# Substitutions in an antibody Fv modelled against a PqqD chaperone

The surface covered by the starting antibody Fv was largely helical, with a run of acidic side chains lying beside hydrophobic ones. It belonged to a PqqD family peptide modification chaperone from *Paenibacillus macerans*. All structures and binding outcomes here were computed, and none was measured.

Target sequence: MSNICKKIKSPCHKVQDDLYLVLSPVGNMVALNESLYFIWDNCNGRKSSHDMAVKLYDLCTNKHEININQMESDIDDAIVSLLEDQLIVRV

Starting Fv: VH: QVQLQQSGAELVKPGASVKLSCTPSGFSNNNYTLQWVKQRPEQGLEWIGRIFPGDSYTKYDPKFQGKATITADTSSNTAYLQLSSLTSEDTAVYYCASFARLRPFGPSPDYWGQGTTVTVSS VL: DIEMTQSPSSLGVSVGEKVTMSCKSSQNLFYFILGKYKLAWYQQKPGQSPKLLIYWASTRHSGVPDRFTGTGSGTDFTLTISSVKAEDLAVYYCQQYRSYPPTFGAGTKLELK

A model of the two together, with the target as the first chain:
């Protein structure tokens, strides 16, 4: 089974810098930071953790301080959190 | 209150297989991650693998691939750890646990079963 | 795998004494997504399952007394018990959950003198 996920359409509001609130399908208010929001928003049923790591790596200003393989692992862990909060599903 | 109830102690012979169970209660749904951890006195704690029961997605430490099989049965709300081709190295206490230390906000649950002792005797 | 090295392996203390123990990882434990270190401390008393004390290197888990403090960054982490109580007799494990598979240190056994 692949680790490809698709976000569940959910109301989302940016409350302040580095803080988004998403209303999950079961009615829980889930708080995301900027990075988790980015990952959630990029779960489109086609992007892998590697694809998202490449995209996030391209946006970083300090690329030499960041290991892209480590970012991929970090995104896999973020996906676990988003699955547990019912904001995404595996496809 | 969330609890993880594990099956009882096992005394088994080398070369056999054993299947351990972990029954969660108090979870509102199948959107949690359940993990298995091995503990031997001299080797400490070793993570075996995890399962997301909602879709049965699993991940293993490579050194346990072929040794351990993690499954979940949503109809009985029970997860399983099967250990094959048992040797003395498999004598240990096995824990099921649920961790949620990946959230930026809110509580970080940490639930552990009571452990199941497996003794492989020649 | 990320190797976790704990020191000392055992430590004898008196009630009320301040205790520190060390945990070193073979790789940096910084988690970019949350800007935190993926380092946990567990307490395990004889005959019991592990109990989470500290996560994110320095955040106390719910119900953990203030005398337990986690500090550190990068690859070097410390657990401090400011005034040891008799009930703190246990083995203390650090765990990295930064990289797959998560790994534990060998533990520091805290014994009362």
């Amino acid at each position: 089974m692949s680790n490809i996920c698709k976000k569940i359409k959910s109301p989302c509001h940016k409350v302040q810098d580095d803080l988004y609130l998403v209303l999950s399908p079961v009615g829980n208010m889930v708080a995301l930071n900027e990075s988790l929001y980015f990952i959630w928003d990029n779960c489109n049923g086609r992007k892998s953790s590697h694809d998202m790591a490449v995209k996030l790596y391209d946006l970083c200003t300090n690329k030499h301080e960041i290991n892209i393989n480590q970012m991929e692992s970090d995104i896999d862990d973020a996906i676990v959190s988003l699955l547990e909060d019912q904001l995404i599903v595996r496809v | 209150q969330v609890q993880l109830q594990q099956s009882g102690a096992e005394l088994v012979k080398p070369g056999a297989s054993v299947k351990l169970s972990c029954t969660p209660s108090g979870f509102s749904n199948n959107n949690y991650t359940l993990q298995w951890v091995k503990q031997r006195p001299e080797q400490g704690l070793e993570w075996i693998g995890r399962i997301f029961p909602g879709d049965s997605y699993t991940k293993y430490d490579p050194k346990f691939q072929g040794k351990a099989t993690i499954t979940a049965d949503t109809s009985s709300n029970t997860a399983y750890l099967q250990l094959s081709s048992l040797t003395s190295e498999d004598t240990a206490v096995y824990y099921c646990a649920s961790f949620a230390r990946l959230r930026p906000f809110g509580p970080s649950p940490d639930y552990w079963g009571q452990g199941t002792t497996v003794t492989v005797s020649s | 795998d990320i190797e976790m090295t704990q020191s000392p392996s055992s430590l004898g203390v008196s009630v009320g004494e301040k205790v520190t123990m060390s945990c070193k990882s073979s790789q940096n434990l910084f988690y970019f997504i949350l800007g935190k270190y993926k380092l946990a401390w567990y307490q395990q008393k004889p005959g019991q399952s592990p109990k989470l004390l500290i996560y994110w290197a320095s955040t106390r888990h719910s119900g953990v007394p203030d005398r337990f403090t986690g500090t550190g960054s990068g690859t070097d982490f410390t657990l401090t018990i400011s005034s040891v109580k008799a009930e703190d007799l246990a083995v203390y494990y650090c765990q990295q959950y930064r990289s797959y598979p998560p790994t534990f240190g060998a533990g520091t056994k805290l014994e009362l003198k």

The prefixes H: and L: mark the antibody's heavy and light chains, and residues without a prefix belong to the target. Numbering is sequential along each chain. Each mutant was built on the running best, initially the starting Fv, and compared with it.

## Mutant 1: H:Phe99Arg + L:Ile33Val + L:Lys38Arg

H:Phe99, in CDR-H3, only grazed Glu84. In CDR-L1, L:Ile33 lay against Ser35, Leu36, Ile39 and Asp74, while L:Lys38 formed a salt bridge with Asp77. In the model, the three substitutions rendered the binder less sticky toward the target.

H:Arg99 approached Asp77 and Glu84 without pairing with either, L:Val33 traded Ser35 for Ala78, and L:Arg38 kept the bridge. Burying an unpaired charge may have been costly, but no single substitution could be blamed.

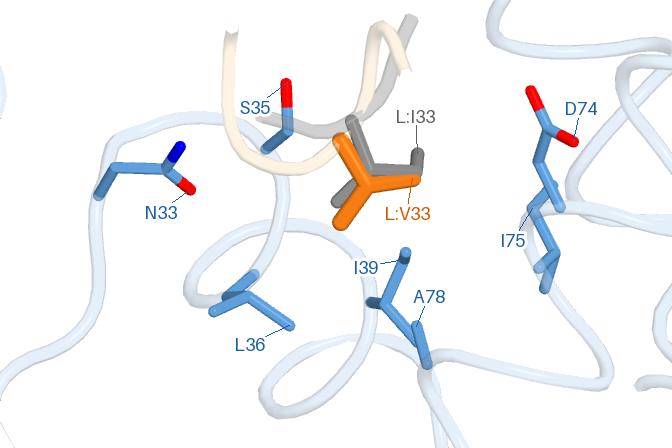
L:Ile33Val near Asn33, Leu36, Ile39 and Asp74, with the old side chain gray, the new one orange and target residues blue. Only one of the repeated predictions is pictured each time, with dashes for its possible hydrogen bonds; the description keeps to bonds found in a majority of the models.

## Mutant 2: H:Phe99Arg + L:Lys38Arg

This pair again replaced the phenylalanine beside Glu84 and the lysine paired with Asp77, leaving L:Ile33 intact. The binder was expected to bind less tightly.

H:Arg99 now formed salt bridges with Asp77 and Glu84 and a hydrogen bond to Ser81, and L:Arg38 also paired with Asp77. However, H:Arg103 lost its bridge to Asp85, and H:Phe105 left Leu19 and Ala31 for Leu36 and Ala78. These shifts in CDR-H3 may have outweighed the new bonds.

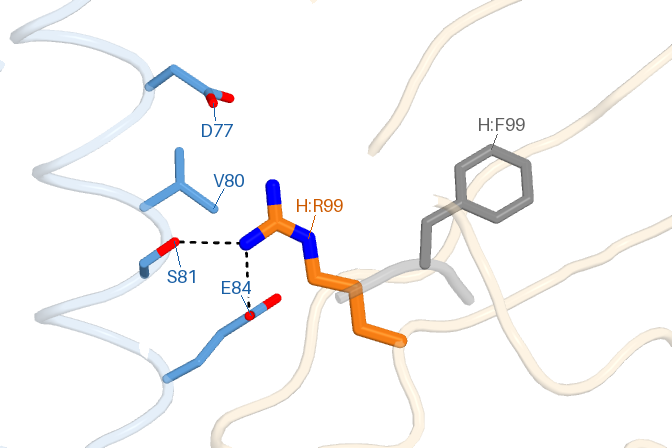
H:Phe99Arg with Asp77, Val80, Ser81 and Glu84.

## Mutant 3: H:Phe99Arg + H:Asp110Gly + L:Ile33Val

The substitutions at H:Phe99 and L:Ile33 were combined with one at H:Asp110, a CDR-H3 residue with no steady target contact. With these in place, the target was predicted to be engaged better than by the starting Fv, and the mutant became the running best.

H:Arg99 bridged Asp77 and Glu84, hydrogen-bonded to Ser81 and the Asp77 backbone, and rested on Val80. L:Val33 kept the isoleucine's contacts and added Ala78. H:Gly110 made no steady contact, but removing an acid may have freed the arginine or eased the approach to an acidic surface. This mutant also differed from mutant 1 in retaining L:Lys38, so the credit could not be assigned.

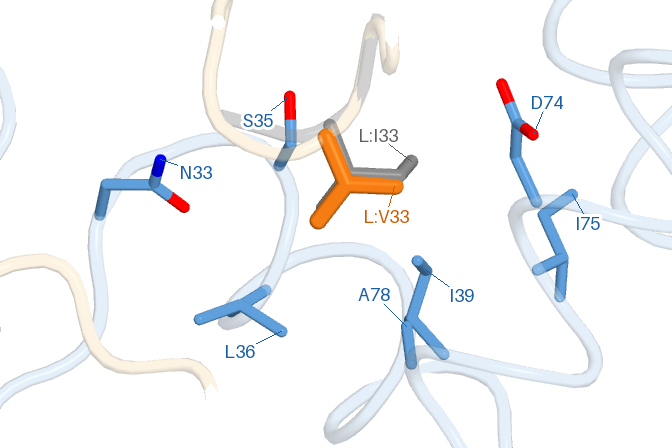
L:Ile33Val with Ser35, Leu36, Ile39, Asp74 and Ala78.

## Mutant 4: L:Phe32Glu + L:Arg98Ala + L:Ser99Gly

L:Phe32, in CDR-L1, nestled among Leu56, Met71, Asp74 and Ile75. In CDR-L3, L:Arg98 lay against Gln70 and paired with Asp74, and L:Ser99 sat by Gln70. Edited this way, the binder was predicted to bind far less strongly.

No reliable binding arrangement emerged, so the new contacts were unknown. Placing an acid in a hydrophobic pocket beside Asp74 while deleting a salt bridge was a plausible cause.

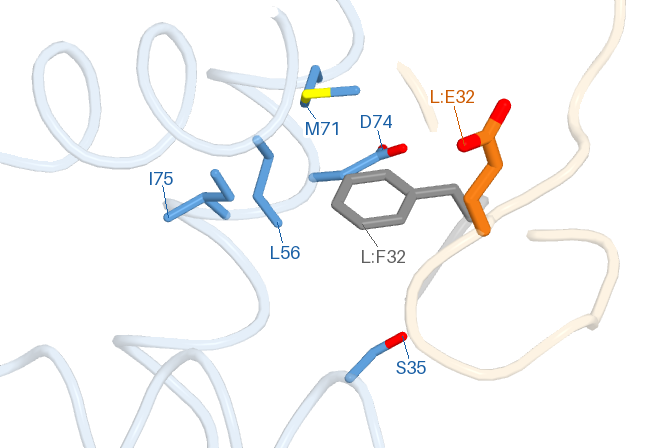
L:Phe32Glu with Leu56, Met71, Asp74 and Ile75.

## Mutant 5: H:Asn31His + H:Pro53Val

H:Asn31, in CDR-H1, touched Glu84 and hydrogen-bonded to Gln86. H:Pro53, in CDR-H2, had no lasting target contact. The pair made the modelled binder stickier toward the target, and both substitutions were carried forward.

H:His31 touched the same residues without the hydrogen bond, and H:Val53 stayed off the target. Elsewhere, H:Phe105 gained Leu32, Asn33 and Leu36, while H:Pro104 lost the first two. The substituted residues' own contacts did not explain the gain.

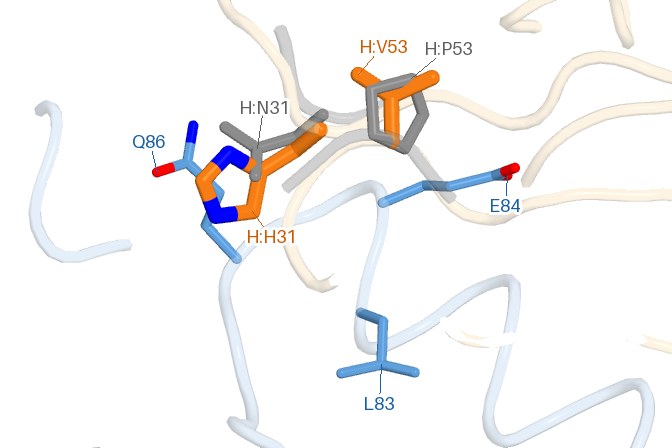
H:Asn31His + H:Pro53Val with Leu83, Glu84 and Gln86.

## Mutant 6: H:Tyr57Asn

The ring of H:Tyr57, in CDR-H2, covered Met1, Asn3 and Arg90. With asparagine there, the binder was expected to bind about as tightly, and the tyrosine was kept.

H:Asn57 reached only Arg90, suggesting that contact with the target's N-terminus was worth little.

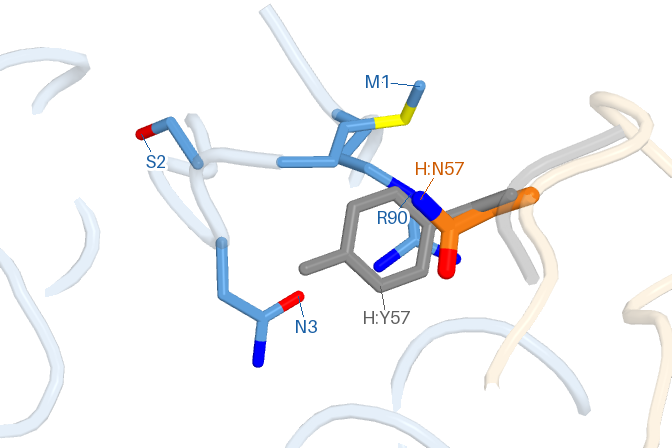
H:Tyr57Asn with Met1, Asn3 and Arg90.

## Mutant 7: L:Asn28Gln

L:Asn28 lay in CDR-L1 without a steady partner on the target. With glutamine in place, the modelled target was engaged about as well as by the running best, which stood.

The longer amide also stayed clear of the target, consistent with a conservative change outside the interface.

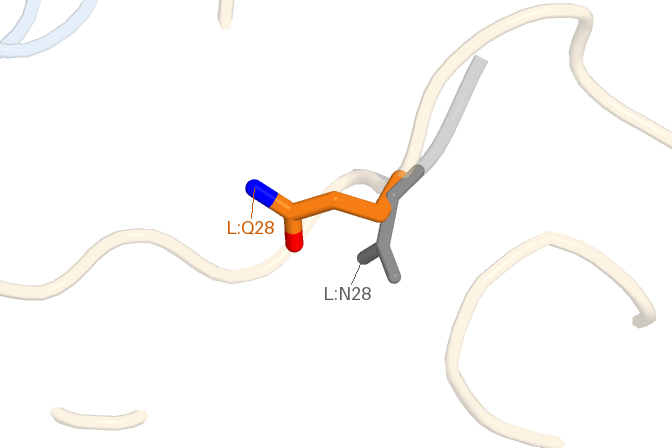
L:Asn28Gln, with no target residue near enough to be drawn.

## Mutant 8: H:Phe52Leu + H:Asp55Lys + H:Tyr57Trp

In CDR-H2, H:Phe52 rested on Leu83 and Glu84, H:Asp55 touched Met1 and paired with Arg90, and H:Tyr57 covered Met1, Asn3 and Arg90. With all three replaced, the binder was predicted to bind much less strongly.

H:Leu52 kept both contacts and H:Trp57 reached Asn3, Leu83 and Arg90, but H:Lys55 lost hold of the target. Reversing the charge opposite Arg90 was the likeliest cause, although it was not tested alone.

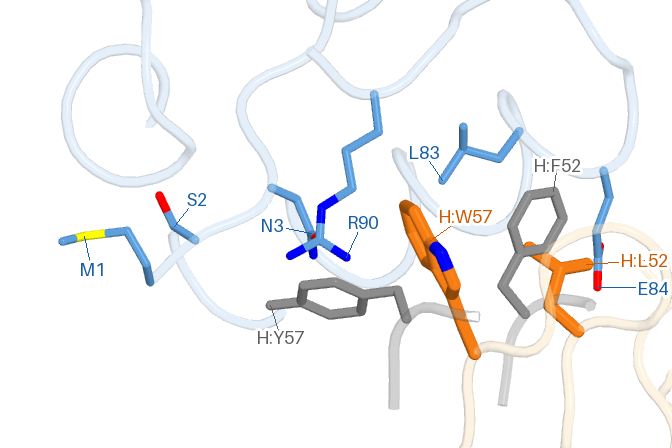
H:Tyr57Trp + H:Phe52Leu with Asn3, Leu83, Glu84 and Arg90.

## Mutant 9: H:Tyr32Asn + H:Thr33Asp

In CDR-H1, H:Tyr32 brushed Glu84, and H:Thr33 hydrogen-bonded to it through both backbone and side chain. These substitutions rendered the binder far less sticky in the prediction.

H:Asn32 made no steady contact, and H:Asp33 lay against Val80 without bonding to Glu84. Repulsion between the two acids may have been responsible, as may the loss of the tyrosine's support for the loop.

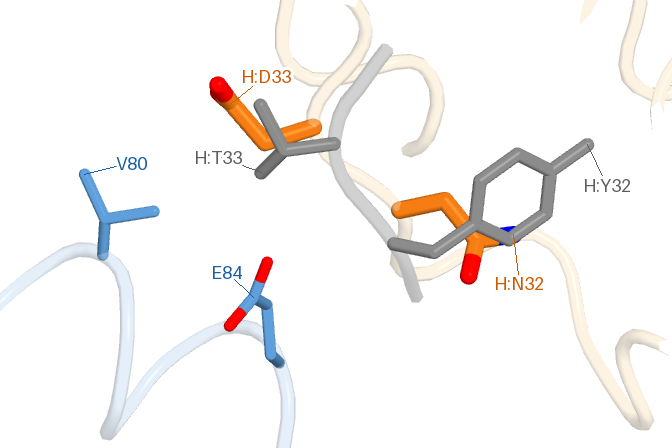
H:Thr33Asp + H:Tyr32Asn with Val80 and Glu84.

## Mutant 10: L:Arg98Tyr

L:Arg98 ran along Gln70 and formed a salt bridge with Asp74. With tyrosine there, the binder was expected to bind less tightly.

L:Tyr98 touched and hydrogen-bonded to Gln70, but the bridge was gone. A neutral hydrogen bond apparently could not replace the charge pair.

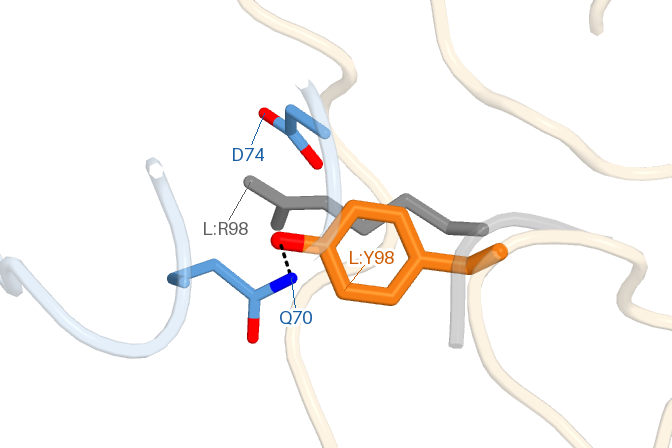
L:Arg98Tyr with Gln70 and Asp74.

## Mutant 11: L:Tyr31Arg + L:Ser99Gln

L:Tyr31, in CDR-L1, lay on Asp74 and hydrogen-bonded to the backbone of Asp74 and Ala78, while L:Ser99 only skimmed Gln70. With both substitutions in place, the target was predicted to be engaged worse than by the running best.

L:Arg31 touched Asp74 without those hydrogen bonds, and L:Gln99 made only glancing contacts. L:Phe32 also slipped off Leu56, hinting that the tyrosine had helped to seat the loop.

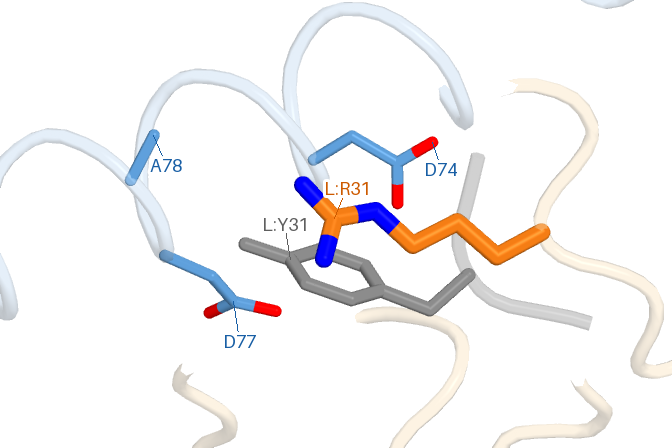
L:Tyr31Arg with Asp74, Asp77 and Ala78.

## Mutant 12: L:Phe32Lys

L:Phe32 occupied the pocket formed by Leu56, Met71, Asp74 and Ile75. Given a lysine there, the binder was predicted to bind less strongly.

L:Lys32 left the pocket and merely grazed Glu65. Even near Asp74, a positive charge seemed a poor exchange for a buried ring.

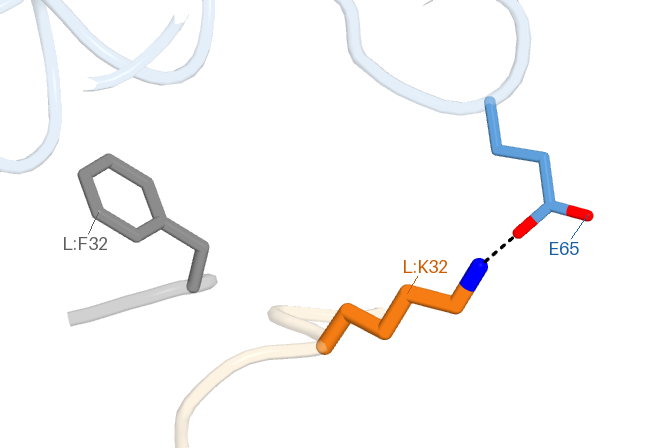
L:Phe32Lys near Glu65, with the old binder laid onto the new pose.

## Mutant 13: L:Tyr31Arg + L:Leu34Phe

L:Tyr31 bonded to the target's helical backbone, and L:Leu34, in the same loop, lightly touched Asn33 and Leu36. The pair made the modelled binder much less sticky toward the target.

L:Arg31 formed a salt bridge with Asp74 but again lacked the backbone bonds. L:Phe34 pressed against Leu36, Asp77 and Ala78, while H:Phe105 lost Leu32, Asn33 and Leu36. The added ring may have crowded CDR-H3, compounding the loss of the tyrosine.

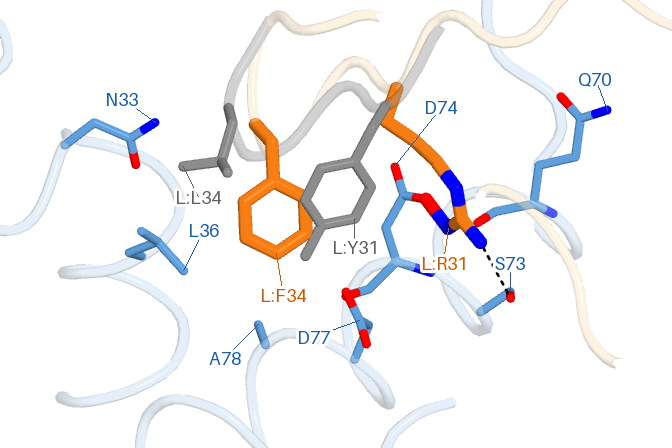
L:Tyr31Arg + L:Leu34Phe with Asn33, Leu36, Asp74, Asp77 and Ala78.

## Mutant 14: H:Tyr57Ile + H:Arg99His + L:Phe32Asn

H:Tyr57 covered the N-terminus and Arg90, H:Arg99 bridged Asp77 and Glu84, and L:Phe32 filled its pocket. With these substitutions, the binder was expected to bind far less tightly.

H:Ile57 kept Met1 and Arg90. The shorter, mostly neutral H:His99 made only a hydrogen bond to Glu84, and L:Asn32 just reached Ser35. Either the lost bridges or the vacated pocket could have driven the decline.

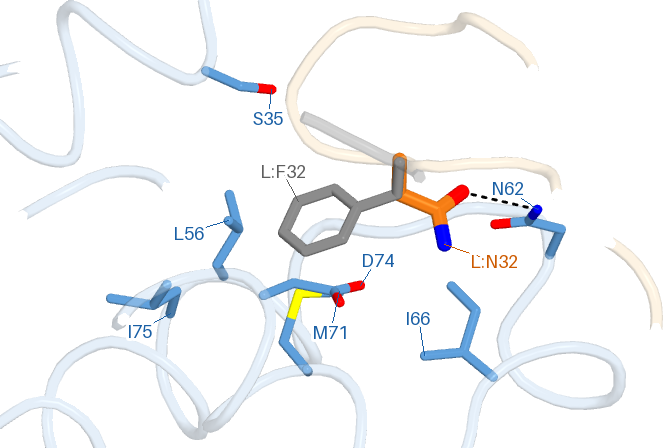
L:Phe32Asn with Ser35, Leu56, Met71, Asp74 and Ile75.

## Mutant 15: H:His31Asn

This substitution restored the original residue where H:His31 touched Glu84 and Gln86. The modelled target was engaged about as well as by the running best, and the histidine stayed.

H:Asn31 recovered its hydrogen bond to Gln86 without evident benefit. This pointed to H:Pro53Val as the main source of the gain in mutant 5, perhaps through a change in loop shape.

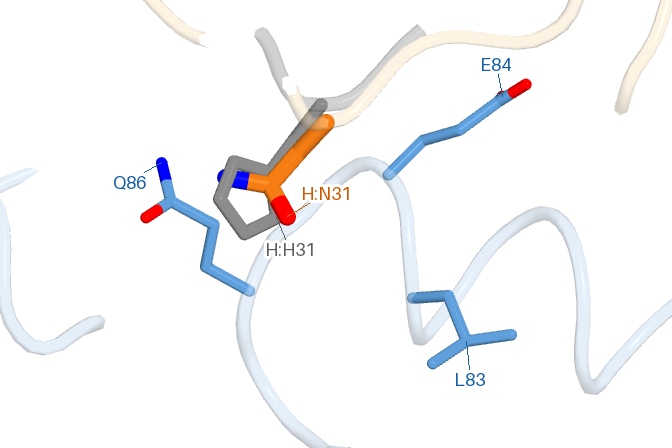
H:His31Asn with Leu83, Glu84 and Gln86.

## Mutant 16: H:Pro104Val

H:Pro104, in CDR-H3, made only slight contact with Ala31. Given a valine there, the binder was predicted to bind more strongly, and this mutant became the running best.

H:Val104 settled against Ala31, Leu32 and Asn33, taking over the last two from H:Phe105. H:Arg101 gained a salt bridge with Glu84, and L:Tyr100 a hydrogen bond to Asp77. Removing the proline's constraint probably let the loop fit better, while the branched side chain suited the nonpolar strand.

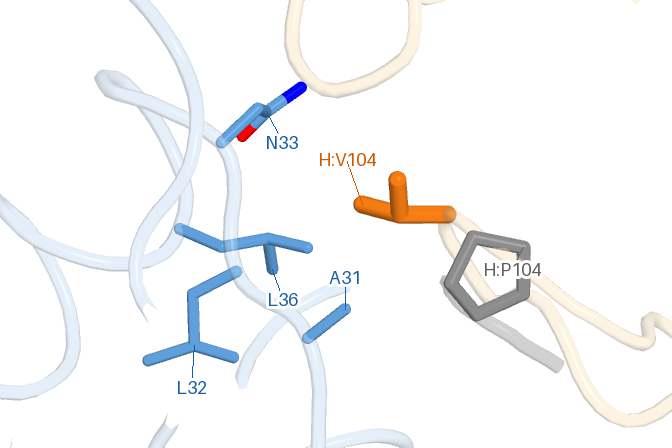
H:Pro104Val with Ala31, Leu32, Asn33 and Leu36.

## Mutant 17: L:Phe32Asn

L:Phe32 still lay among Leu56, Met71 and Ile75, with its backbone hydrogen-bonded to Asp74. In the model, asparagine rendered the binder far less sticky toward the target.

L:Asn32 lost all these contacts and only brushed Ser35. The small polar amide evidently could not fill the pocket, which may alone have accounted for much of the decline in mutant 14.

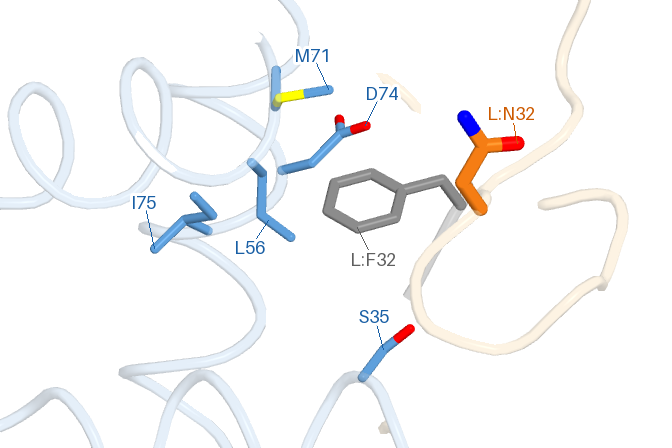
L:Phe32Asn with Ser35, Leu56, Met71, Asp74 and Ile75.

## Mutant 18: H:Thr33Val

H:Thr33 hydrogen-bonded to Glu84. With valine, similar in shape but lacking the hydroxyl, the binder was expected to bind about as tightly, and the threonine was retained.

H:Val33 only skimmed Val80 and Glu84. The hydrogen bond thus seemed dispensable, so the loss in mutant 9 more likely came from the added acid or the missing tyrosine.

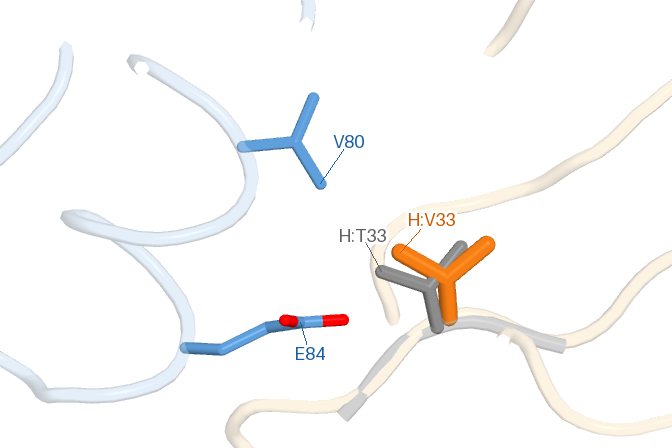
H:Thr33Val with Val80 and Glu84.

## The final design and what the predictions favored

Mutant 16 was the best overall, with a confidently modelled interface and far stronger predicted binding than the starting Fv. It carried H:Asn31His + H:Pro53Val + H:Phe99Arg + H:Pro104Val + H:Asp110Gly + L:Ile33Val.

Final Fv: VH: QVQLQQSGAELVKPGASVKLSCTPSGFSNNHYTLQWVKQRPEQGLEWIGRIFVGDSYTKYDPKFQGKATITADTSSNTAYLQLSSLTSEDTAVYYCASRARLRVFGPSPGYWGQGTTVTVSS VL: DIEMTQSPSSLGVSVGEKVTMSCKSSQNLFYFVLGKYKLAWYQQKPGQSPKLLIYWASTRHSGVPDRFTGTGSGTDFTLTISSVKAEDLAVYYCQQYRSYPPTFGAGTKLELK

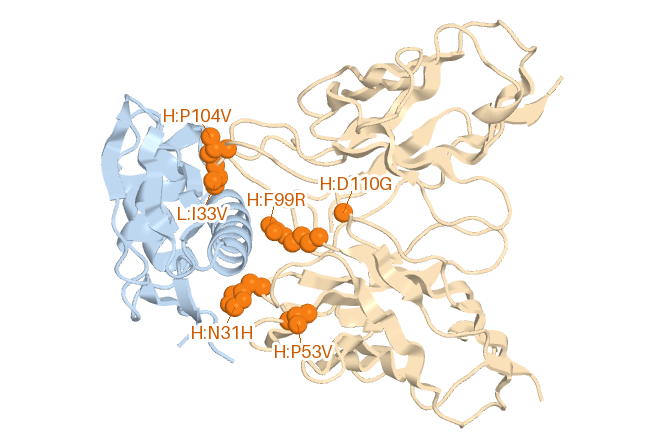
The final complex, with the target pale blue, the binder pale orange and side chains that differ from the start as orange spheres.

The predictions favored well-placed positive charges along the target's acidic helix. L:Arg98 paired with Asp74, L:Lys38 with Asp77, H:Arg99 with Asp77 and Glu84, H:Arg101 with Glu84 and Asp85, and H:Arg103 with Asp85. The basic Arg90 was matched by an acid, H:Asp55.

They also favored nonpolar side chains at two sites: the ring of L:Phe32 in the Leu56, Met71 and Ile75 pocket, with L:Val33 nearby, and H:Val104 with H:Phe105 over Leu19, Ala31 and Leu32. Valine appeared preferable to proline at H:53, whereas H:31, H:33, H:57 and L:28 each tolerated a neutral alternative.

The clearest things to avoid were a polar or charged residue at L:32 and a neutral one at L:98. Arginine at L:31 or L:38, lysine at H:55 and aspartate at H:33 appeared only in combinations predicted to bind more weakly, so they remained suspect. Even on this acidic surface, the predictions did not favor adding positive charge at the expense of a well-fitted aromatic ring.